Target, a DUF6950 domain-containing protein from an unclassified Caudoviricetes virus: MRIQNWPRVIADQIKEHSNIPFEWGKKDCCLAVADIVNLYAGFDIAEDFRGKYKTLLGSKRALKTYGQGDIKSTIDTMMTEIPVEEAGRGDLALVKTEAGESLAILFSTRAWAMGENGMVALTMDKVICTWRVE

Starting nanobody: EVQLQESGGGLVQAGGSLRLSCAASGRTDSIFEMGWFRQAPGKEREFVAEIIVDLGITYYADSVKGRFTISRDNAKNTVYLQMNSLKPEDTAVYYCAAFIADQHGRFYWGQGTQVTVSS

Predicted complex (target, then binder):
Amino acid sequence: MRIQNWPRVIADQIKEHSNIPFEWGKKDCCLAVADIVNLYAGFDIAEDFRGKYKTLLGSKRALKTYGQGDIKSTIDTMMTEIPVEEAGRGDLALVKTEAGESLAILFSTRAWAMGENGMVALTMDKVICTWRVE
Amino acid sequence: EVQLQESGGGLVQAGGSLRLSCAASGRTDSIFEMGWFRQAPGKEREFVAEIIVDLGITYYADSVKGRFTISRDNAKNTVYLQMNSLKPEDTAVYYCAAFIADQHGRFYWGQGTQVTVSS
């Protein structure tokens, strides 16, 4: 369930993640977003993956071992997919980047995802699918 | 509780320049981003430019990249849109917008300022 001041939490976390370097298994495209969702909604979508990988290839193996083989199929077991046109601020997204698929948080008019040197804002045309964050 | 007031619109010939201003007042301490949208007659409102307030990161629509620049002054309560190399297709009402990270997480809009570019 979202906390009362969830928009402030997201805004503060985007700022706090503005200078954090990308690191597989710590603050990466999925774990950084999972950390933020846990703060404003109180559940950890990445719980089963923490401590299980340290590299890109390790993340792919972890998805097969502890998930459903890919990010979307794994999140689908935990959350309700909604139409992108119905998704709003604070909902979770899967986005396509040049480096591959990434999780993102919808906020303002953008999808916020973890880049090499901190969170970046992507346009909505990069959004593949969305899930409701309750 | 945030009010936005645009100014600087007007009539200009193609190739000319204009500078729009948007002053924010009221509860401005929670502004996450400010930006500009525009709406031509008979068309939907479209994104032009935005600035993420605390990060200083700017974004532009493809149609205005290289010609328009969004900036924010030292007061942090006013943003500007410098519009250079104006074209007739830039003719529109320009709206300032601010996204507020309060408990509601919503946008506030100004009343708009008309920009008309004649050939």

Residues are numbered sequentially along each chain, not by an antibody scheme. On the target, the site spanned helical residues including Pro7, Arg8, Ala11, Ile14 and Lys15, strand residues Phe107, Arg110, Trp112 and Ala121, and loop residues including Arg89, Ser108 and Thr109. All three of the nanobody's binding loops, CDR1, CDR2 and CDR3, reached it. Nothing was measured: every structure and every effect on binding here is a model's prediction. Each design was made by editing the best one so far, the incumbent, and was compared with it.

The first design changed the binder's arginine 106 to glutamate and ranked level with the starting sequence, which remained the incumbent. This CDR3 arginine had made no consistent contact, and the glutamate only grazed the target's Arg89. Opposite charges attract, but these were probably too loosely associated to matter.

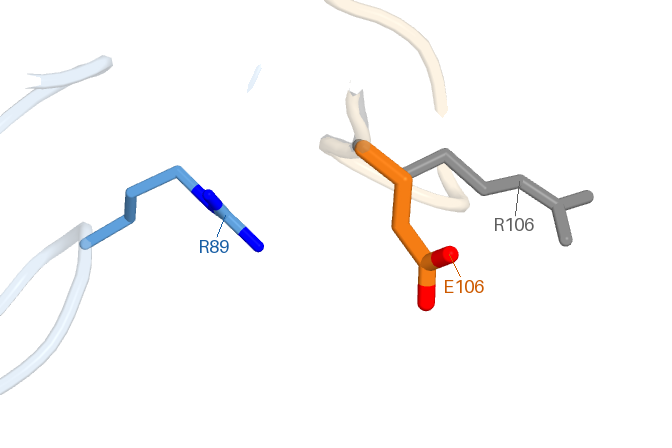
Arginine 106 to glutamate near the target's Arg89, with the old side chain in gray, the new one in orange and target residues in blue. In every panel, a dashed line is a polar contact in that particular model; only those that persist from model to model count as bonds in the text.

Two CDR2 edits, isoleucine 52 to methionine and tyrosine 59 to phenylalanine, ranked worse together. Ile52 had rested on the target's Trp112, while Tyr59 lay against its Arg110 and Ala121 and hydrogen-bonded to the Ala121 backbone. The variant could not be placed with confidence. Phenylalanine lacks tyrosine's hydroxyl and methionine is more flexible than isoleucine, so either edit could have been responsible.

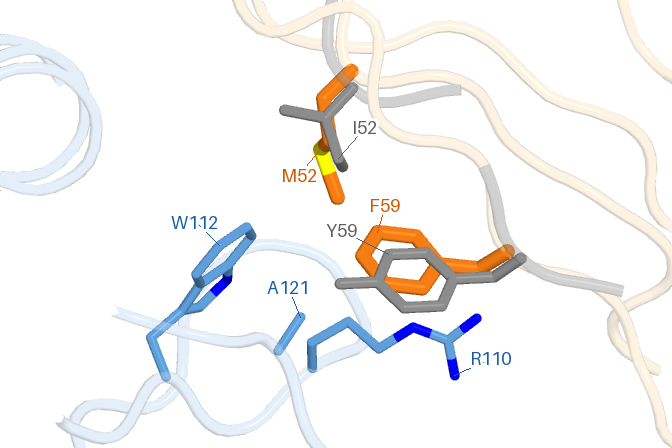
Isoleucine 52 to methionine and tyrosine 59 to phenylalanine, with the target's Arg110, Trp112 and Ala121.

Changing glycine 105 to alanine in CDR3 gave a design that ranked better and became the incumbent. The backbone hydrogen bond to the target's Arg89 survived, and the alanine added contact with its Pro7. A methyl group suits proline's nonpolar ring, and replacing glycine may also have steadied the loop.

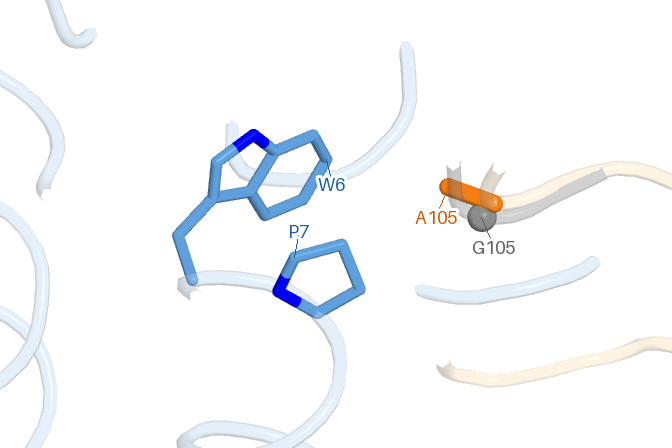
Glycine 105 to alanine, beside the target's Trp6 and Pro7.

Glutamate 33 to threonine, combined with alanine 105 to valine, ranked far worse. In CDR1, Glu33 had hydrogen-bonded to the target's Ser108, while Ala105 had met its Pro7 and Arg89. No reliable arrangement emerged for the variant. Branched valine may have crowded a space that suited alanine, but its effect could not be separated from the threonine's.

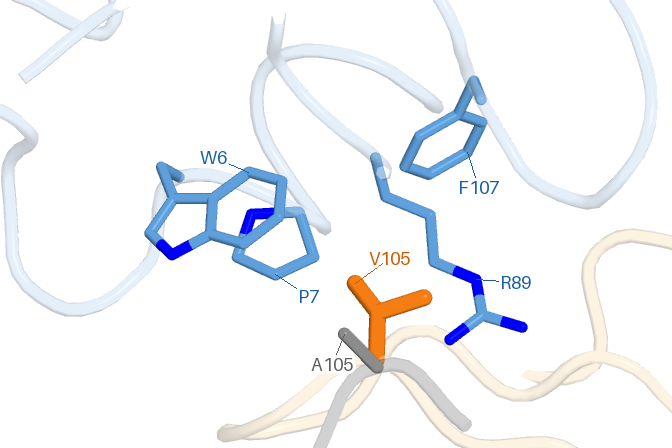
Alanine 105 to valine, laid onto the earlier design's pose, with the target's Trp6, Pro7, Arg89 and Phe107.

With the binder's phenylalanine 107 changed to isoleucine, the design ranked worse. This CDR3 ring had lain against the target's Ser108 and Thr109, and without it the model was unsure where the nanobody sat. Isoleucine is also hydrophobic, so the ring's size or flat shape seemed to matter.

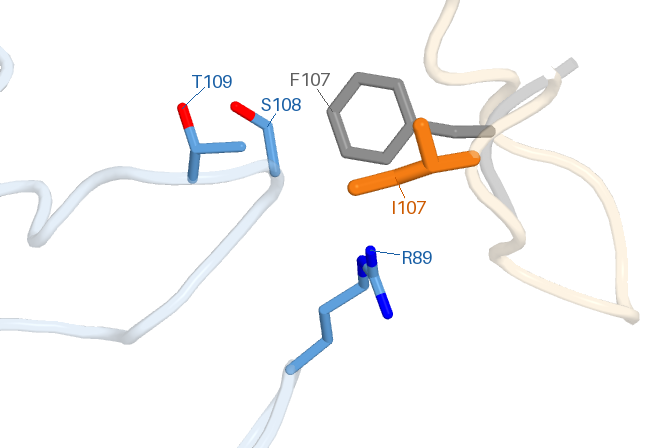
The binder's phenylalanine 107 to isoleucine, near the target's Arg89, Ser108 and Thr109.

The next design combined aspartate 54 to glutamate, isoleucine 100 to valine and arginine 106 to glutamate. It ranked better, and all three edits were carried forward. In CDR2, Glu54 kept the aspartate's packing and salt bridge with the target's Lys15. In CDR3, position 100 still had no consistent contact and position 106 still only brushed Arg89, but the binder's Ala101 gained contact with the target's Pro7. Glu106 alone had made no difference earlier, so glutamate's longer reach at 54 or a shift in CDR3 was a likelier cause, though neither was isolated.

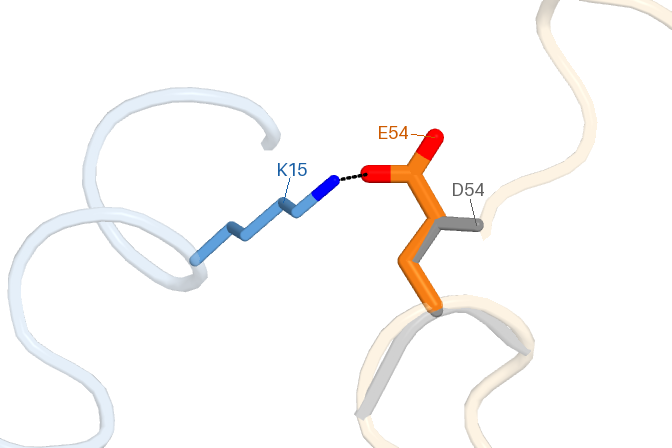
Aspartate 54 to glutamate, beside the target's Lys15.

Serine 30 to tryptophan left the ranking about where it was, and the incumbent stayed. The CDR1 serine's hydrogen bond to the target's Arg8 gave way to a glancing contact. Tolerance of so large a change suggested a peripheral position whose bond contributed little.

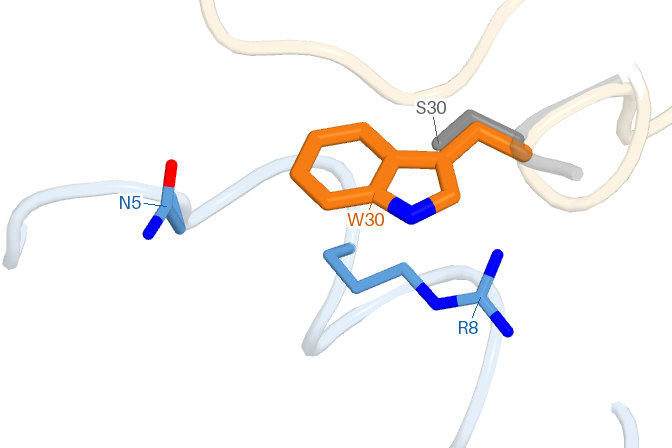
Serine 30 to tryptophan, near the target's Asn5 and Arg8.

A design with phenylalanine 99 changed to glutamine ranked far worse. This CDR3 ring had nestled against the target's Arg89, Phe107 and Ser108, and the variant had no dependable placement. A flexible, polar amide was probably a poor substitute against an aromatic ring and arginine's hydrocarbon stem.

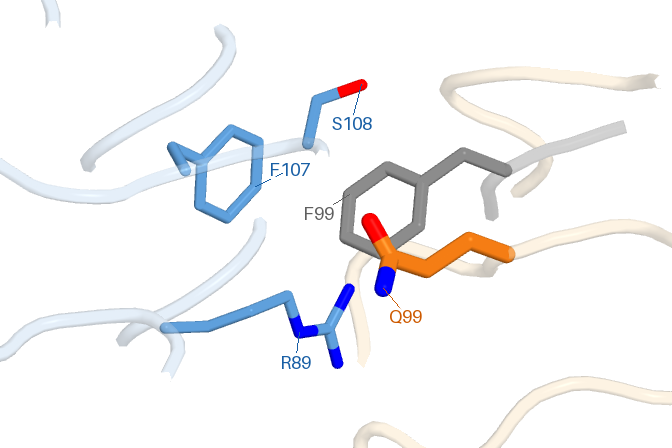
Phenylalanine 99 to glutamine, with the target's Arg89, Phe107 and Ser108.

Glutamate 33 to tyrosine, on its own, ranked worse. The hydrogen bond to the target's Ser108 became a packing contact, and the binder's Phe32 also reached that serine. Added contact did not help, perhaps because a bulky ring fitted awkwardly against this small polar residue.

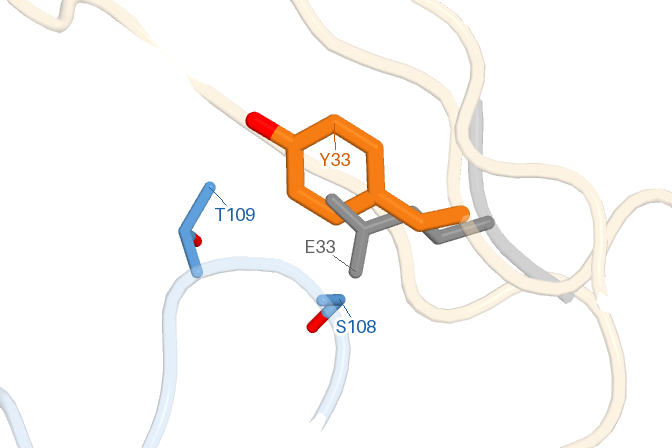
Glutamate 33 to tyrosine, beside the target's Ser108 and Thr109.

When the binder's phenylalanine 107 was changed to tryptophan, the design ranked about the same and was not kept. The larger ring covered the same target residues, Ser108 and Thr109. Taken with the isoleucine result, this suggested that an aromatic face was useful here, while extra area added nothing.

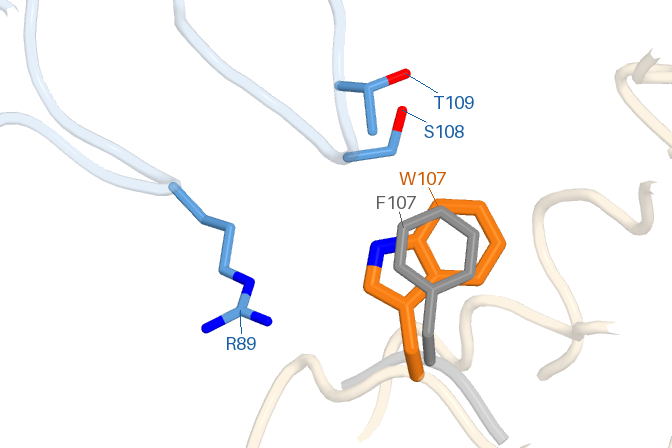
The binder's phenylalanine 107 to tryptophan, near the target's Arg89, Ser108 and Thr109.

Three adjacent CDR1 edits, isoleucine 31 to threonine, phenylalanine 32 to tryptophan and glutamate 33 to arginine, ranked far worse. Ile31 had lacked a regular partner, but Phe32 had filled a hydrophobic patch formed by the target's Ala11, Ile14, Phe107 and Trp112, and Glu33 had bonded to its Ser108. The model found no convincing complex. Tryptophan may have overfilled the patch, or arginine may have been repelled by the target's Arg110.

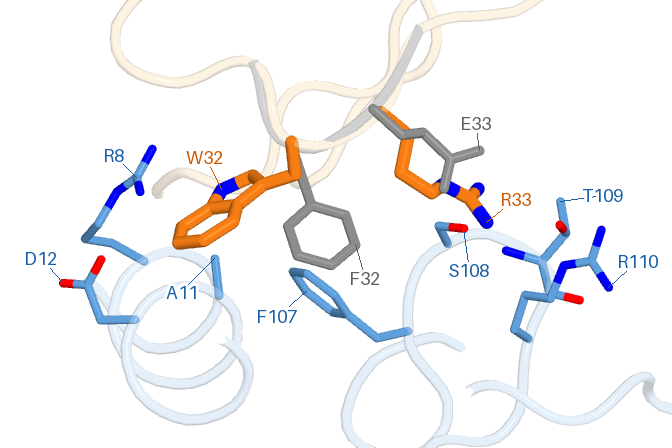
Phenylalanine 32 to tryptophan and glutamate 33 to arginine, laid onto the earlier design's pose, with target residues including Ala11, Phe107, Ser108 and Arg110.

Pairing leucine 55 to asparagine with phenylalanine 99 to serine also ranked far worse. Leu55 in CDR2 had leaned on the target's Lys15 and Trp112, and Phe99 on its Arg89, Phe107 and Ser108. With both made polar, the nanobody's position became uncertain. Given the glutamine result, losing the ring at 99 might have been enough.

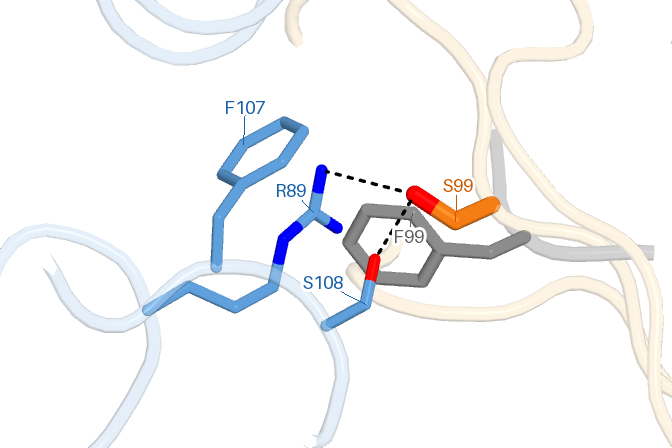
Phenylalanine 99 to serine, with the target's Arg89, Phe107 and Ser108.

Phenylalanine 99 to leucine ranked worse. Leucine still reached the target's Arg89, Phe107 and Ser108, but the binder's Ala101 lost contact with Pro7. The penalty was smaller than glutamine's, suggesting that a nonpolar side chain did part of the job and that the full ring filled the space and supported CDR3 more effectively.

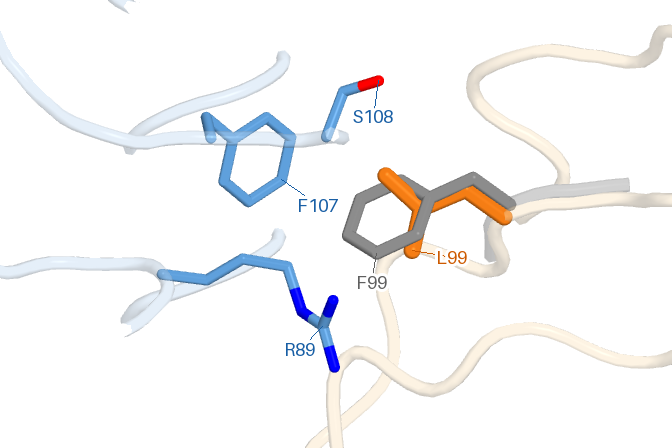
Phenylalanine 99 to leucine, with the target's Arg89, Phe107 and Ser108.

The design that changed aspartate 102 to leucine in CDR3 ranked worse too. Both residues merely skimmed the target's Pro7, so the contacts did not explain the drop.

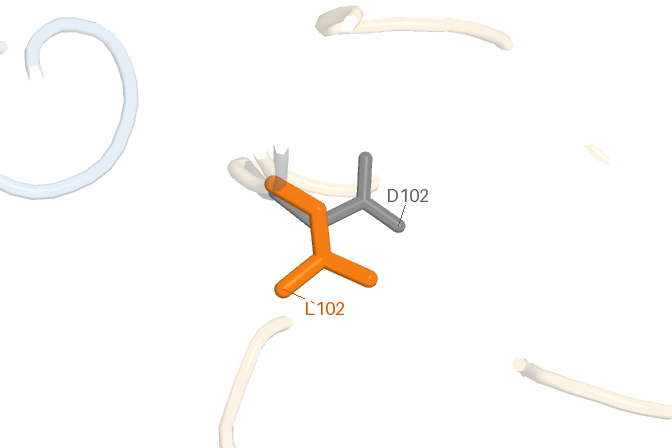
Aspartate 102 to leucine, with no target residue close enough to be drawn.

Leucine 55 to tryptophan, together with phenylalanine 99 to isoleucine, ranked far worse. The original residues had met the target's Lys15 and Trp112 and its Arg89, Phe107 and Ser108, respectively, whereas the variant could not be positioned reliably. Removing the ring at 99 was again a plausible cause, which left the tryptophan's own effect unknown.

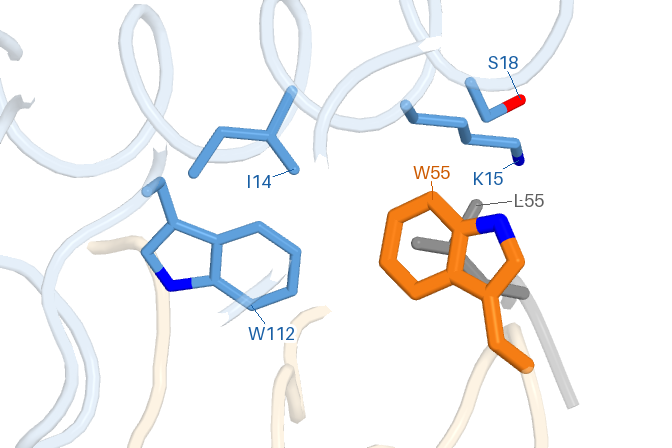
Leucine 55 to tryptophan, near the target's Ile14, Lys15, Ser18 and Trp112.

Glutamate 33 to alanine and glutamine 103 to proline ranked better as a pair, giving a new incumbent. Ala33 gave up the hydrogen bond to the target's Ser108 and only brushed it, while the binder's Phe32 gained contact there. In CDR3, Gln103 had grazed the target's Gln4, whereas Pro103 sat against its Pro7, and the backbones of the binder's Val100 and Asp102 formed new hydrogen bonds to Arg89. In exchange, the binder's Leu55 lost contact with Trp112, and Ala105 with Pro7. Proline may have stiffened CDR3 in a useful shape, and alanine may have relieved crowding, but neither was tried alone.

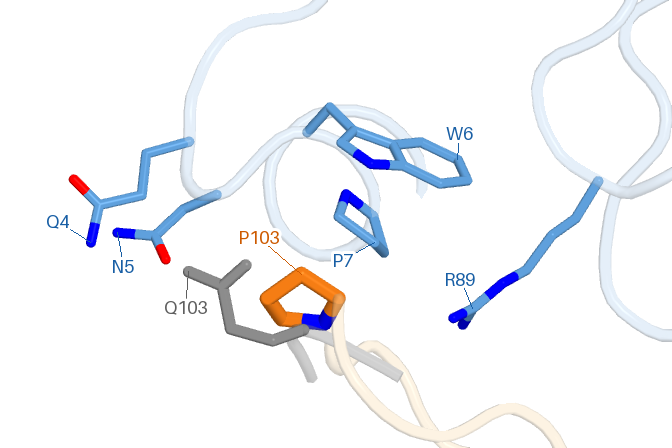
Glutamine 103 to proline, with target residues including Gln4, Pro7 and Arg89.

A design combining phenylalanine 32 to aspartate, glutamate 54 to glutamine and tyrosine 59 to aspartate ranked far worse. Phe32 had occupied the target's hydrophobic patch, Glu54 had formed a salt bridge with its Lys15, and Tyr59 had covered its Arg110 and Ala121. No trustworthy pose remained. Burying a charge in the patch was probably costly, though losing the salt bridge or the tyrosine ring could also have contributed.

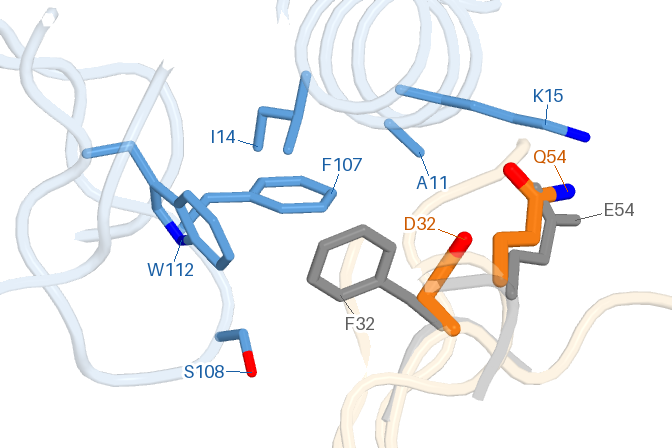
Phenylalanine 32 to aspartate and glutamate 54 to glutamine, laid onto the earlier design's pose, with target residues including Ala11, Ile14, Lys15, Phe107 and Trp112.

The best design overall carried Ala33, Glu54, Val100, Pro103, Ala105 and Glu106. It ranked far better than the start, and its interface was predicted with moderate confidence.

Final nanobody: EVQLQESGGGLVQAGGSLRLSCAASGRTDSIFAMGWFRQAPGKEREFVAEIIVELGITYYADSVKGRFTISRDNAKNTVYLQMNSLKPEDTAVYYCAAFVADPHAEFYWGQGTQVTVSS

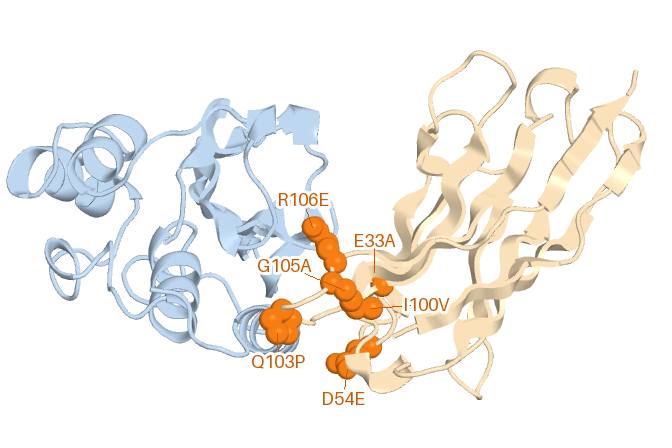
The final complex, with the target in pale blue, the binder in pale orange and side chains that differ from the start as orange spheres.

For this target, the predictions favored aromatic side chains at binder positions 99 and 107, along the target's Ser108 and Thr109: phenylalanine at 99, and phenylalanine or tryptophan at 107. They also favored a CDR3 whose backbone hydrogen-bonded to the target's Arg89, with compact nonpolar residues such as Ala101 and Pro103 against its Pro7, and alanine over glycine at 105.

The best design also kept Phe32 in the hydrophobic patch, Ile52 on the target's Trp112, Leu55 against its Lys15 and Tyr59 over its Arg110 and Ala121. Acidic side chains at binder positions 50 and 54 paired with the target's Arg110 and Lys15, respectively. These preferences were less certain, because position 50 was never varied and the others changed only in combinations.

The predictions argued against polar or aliphatic replacements at binder position 99, isoleucine at 107, bulk at 33 and leucine at 102. Every design that replaced the binder's Phe32 or Tyr59 also ranked worse, so both looked worth keeping, while position 30 tolerated even a tryptophan.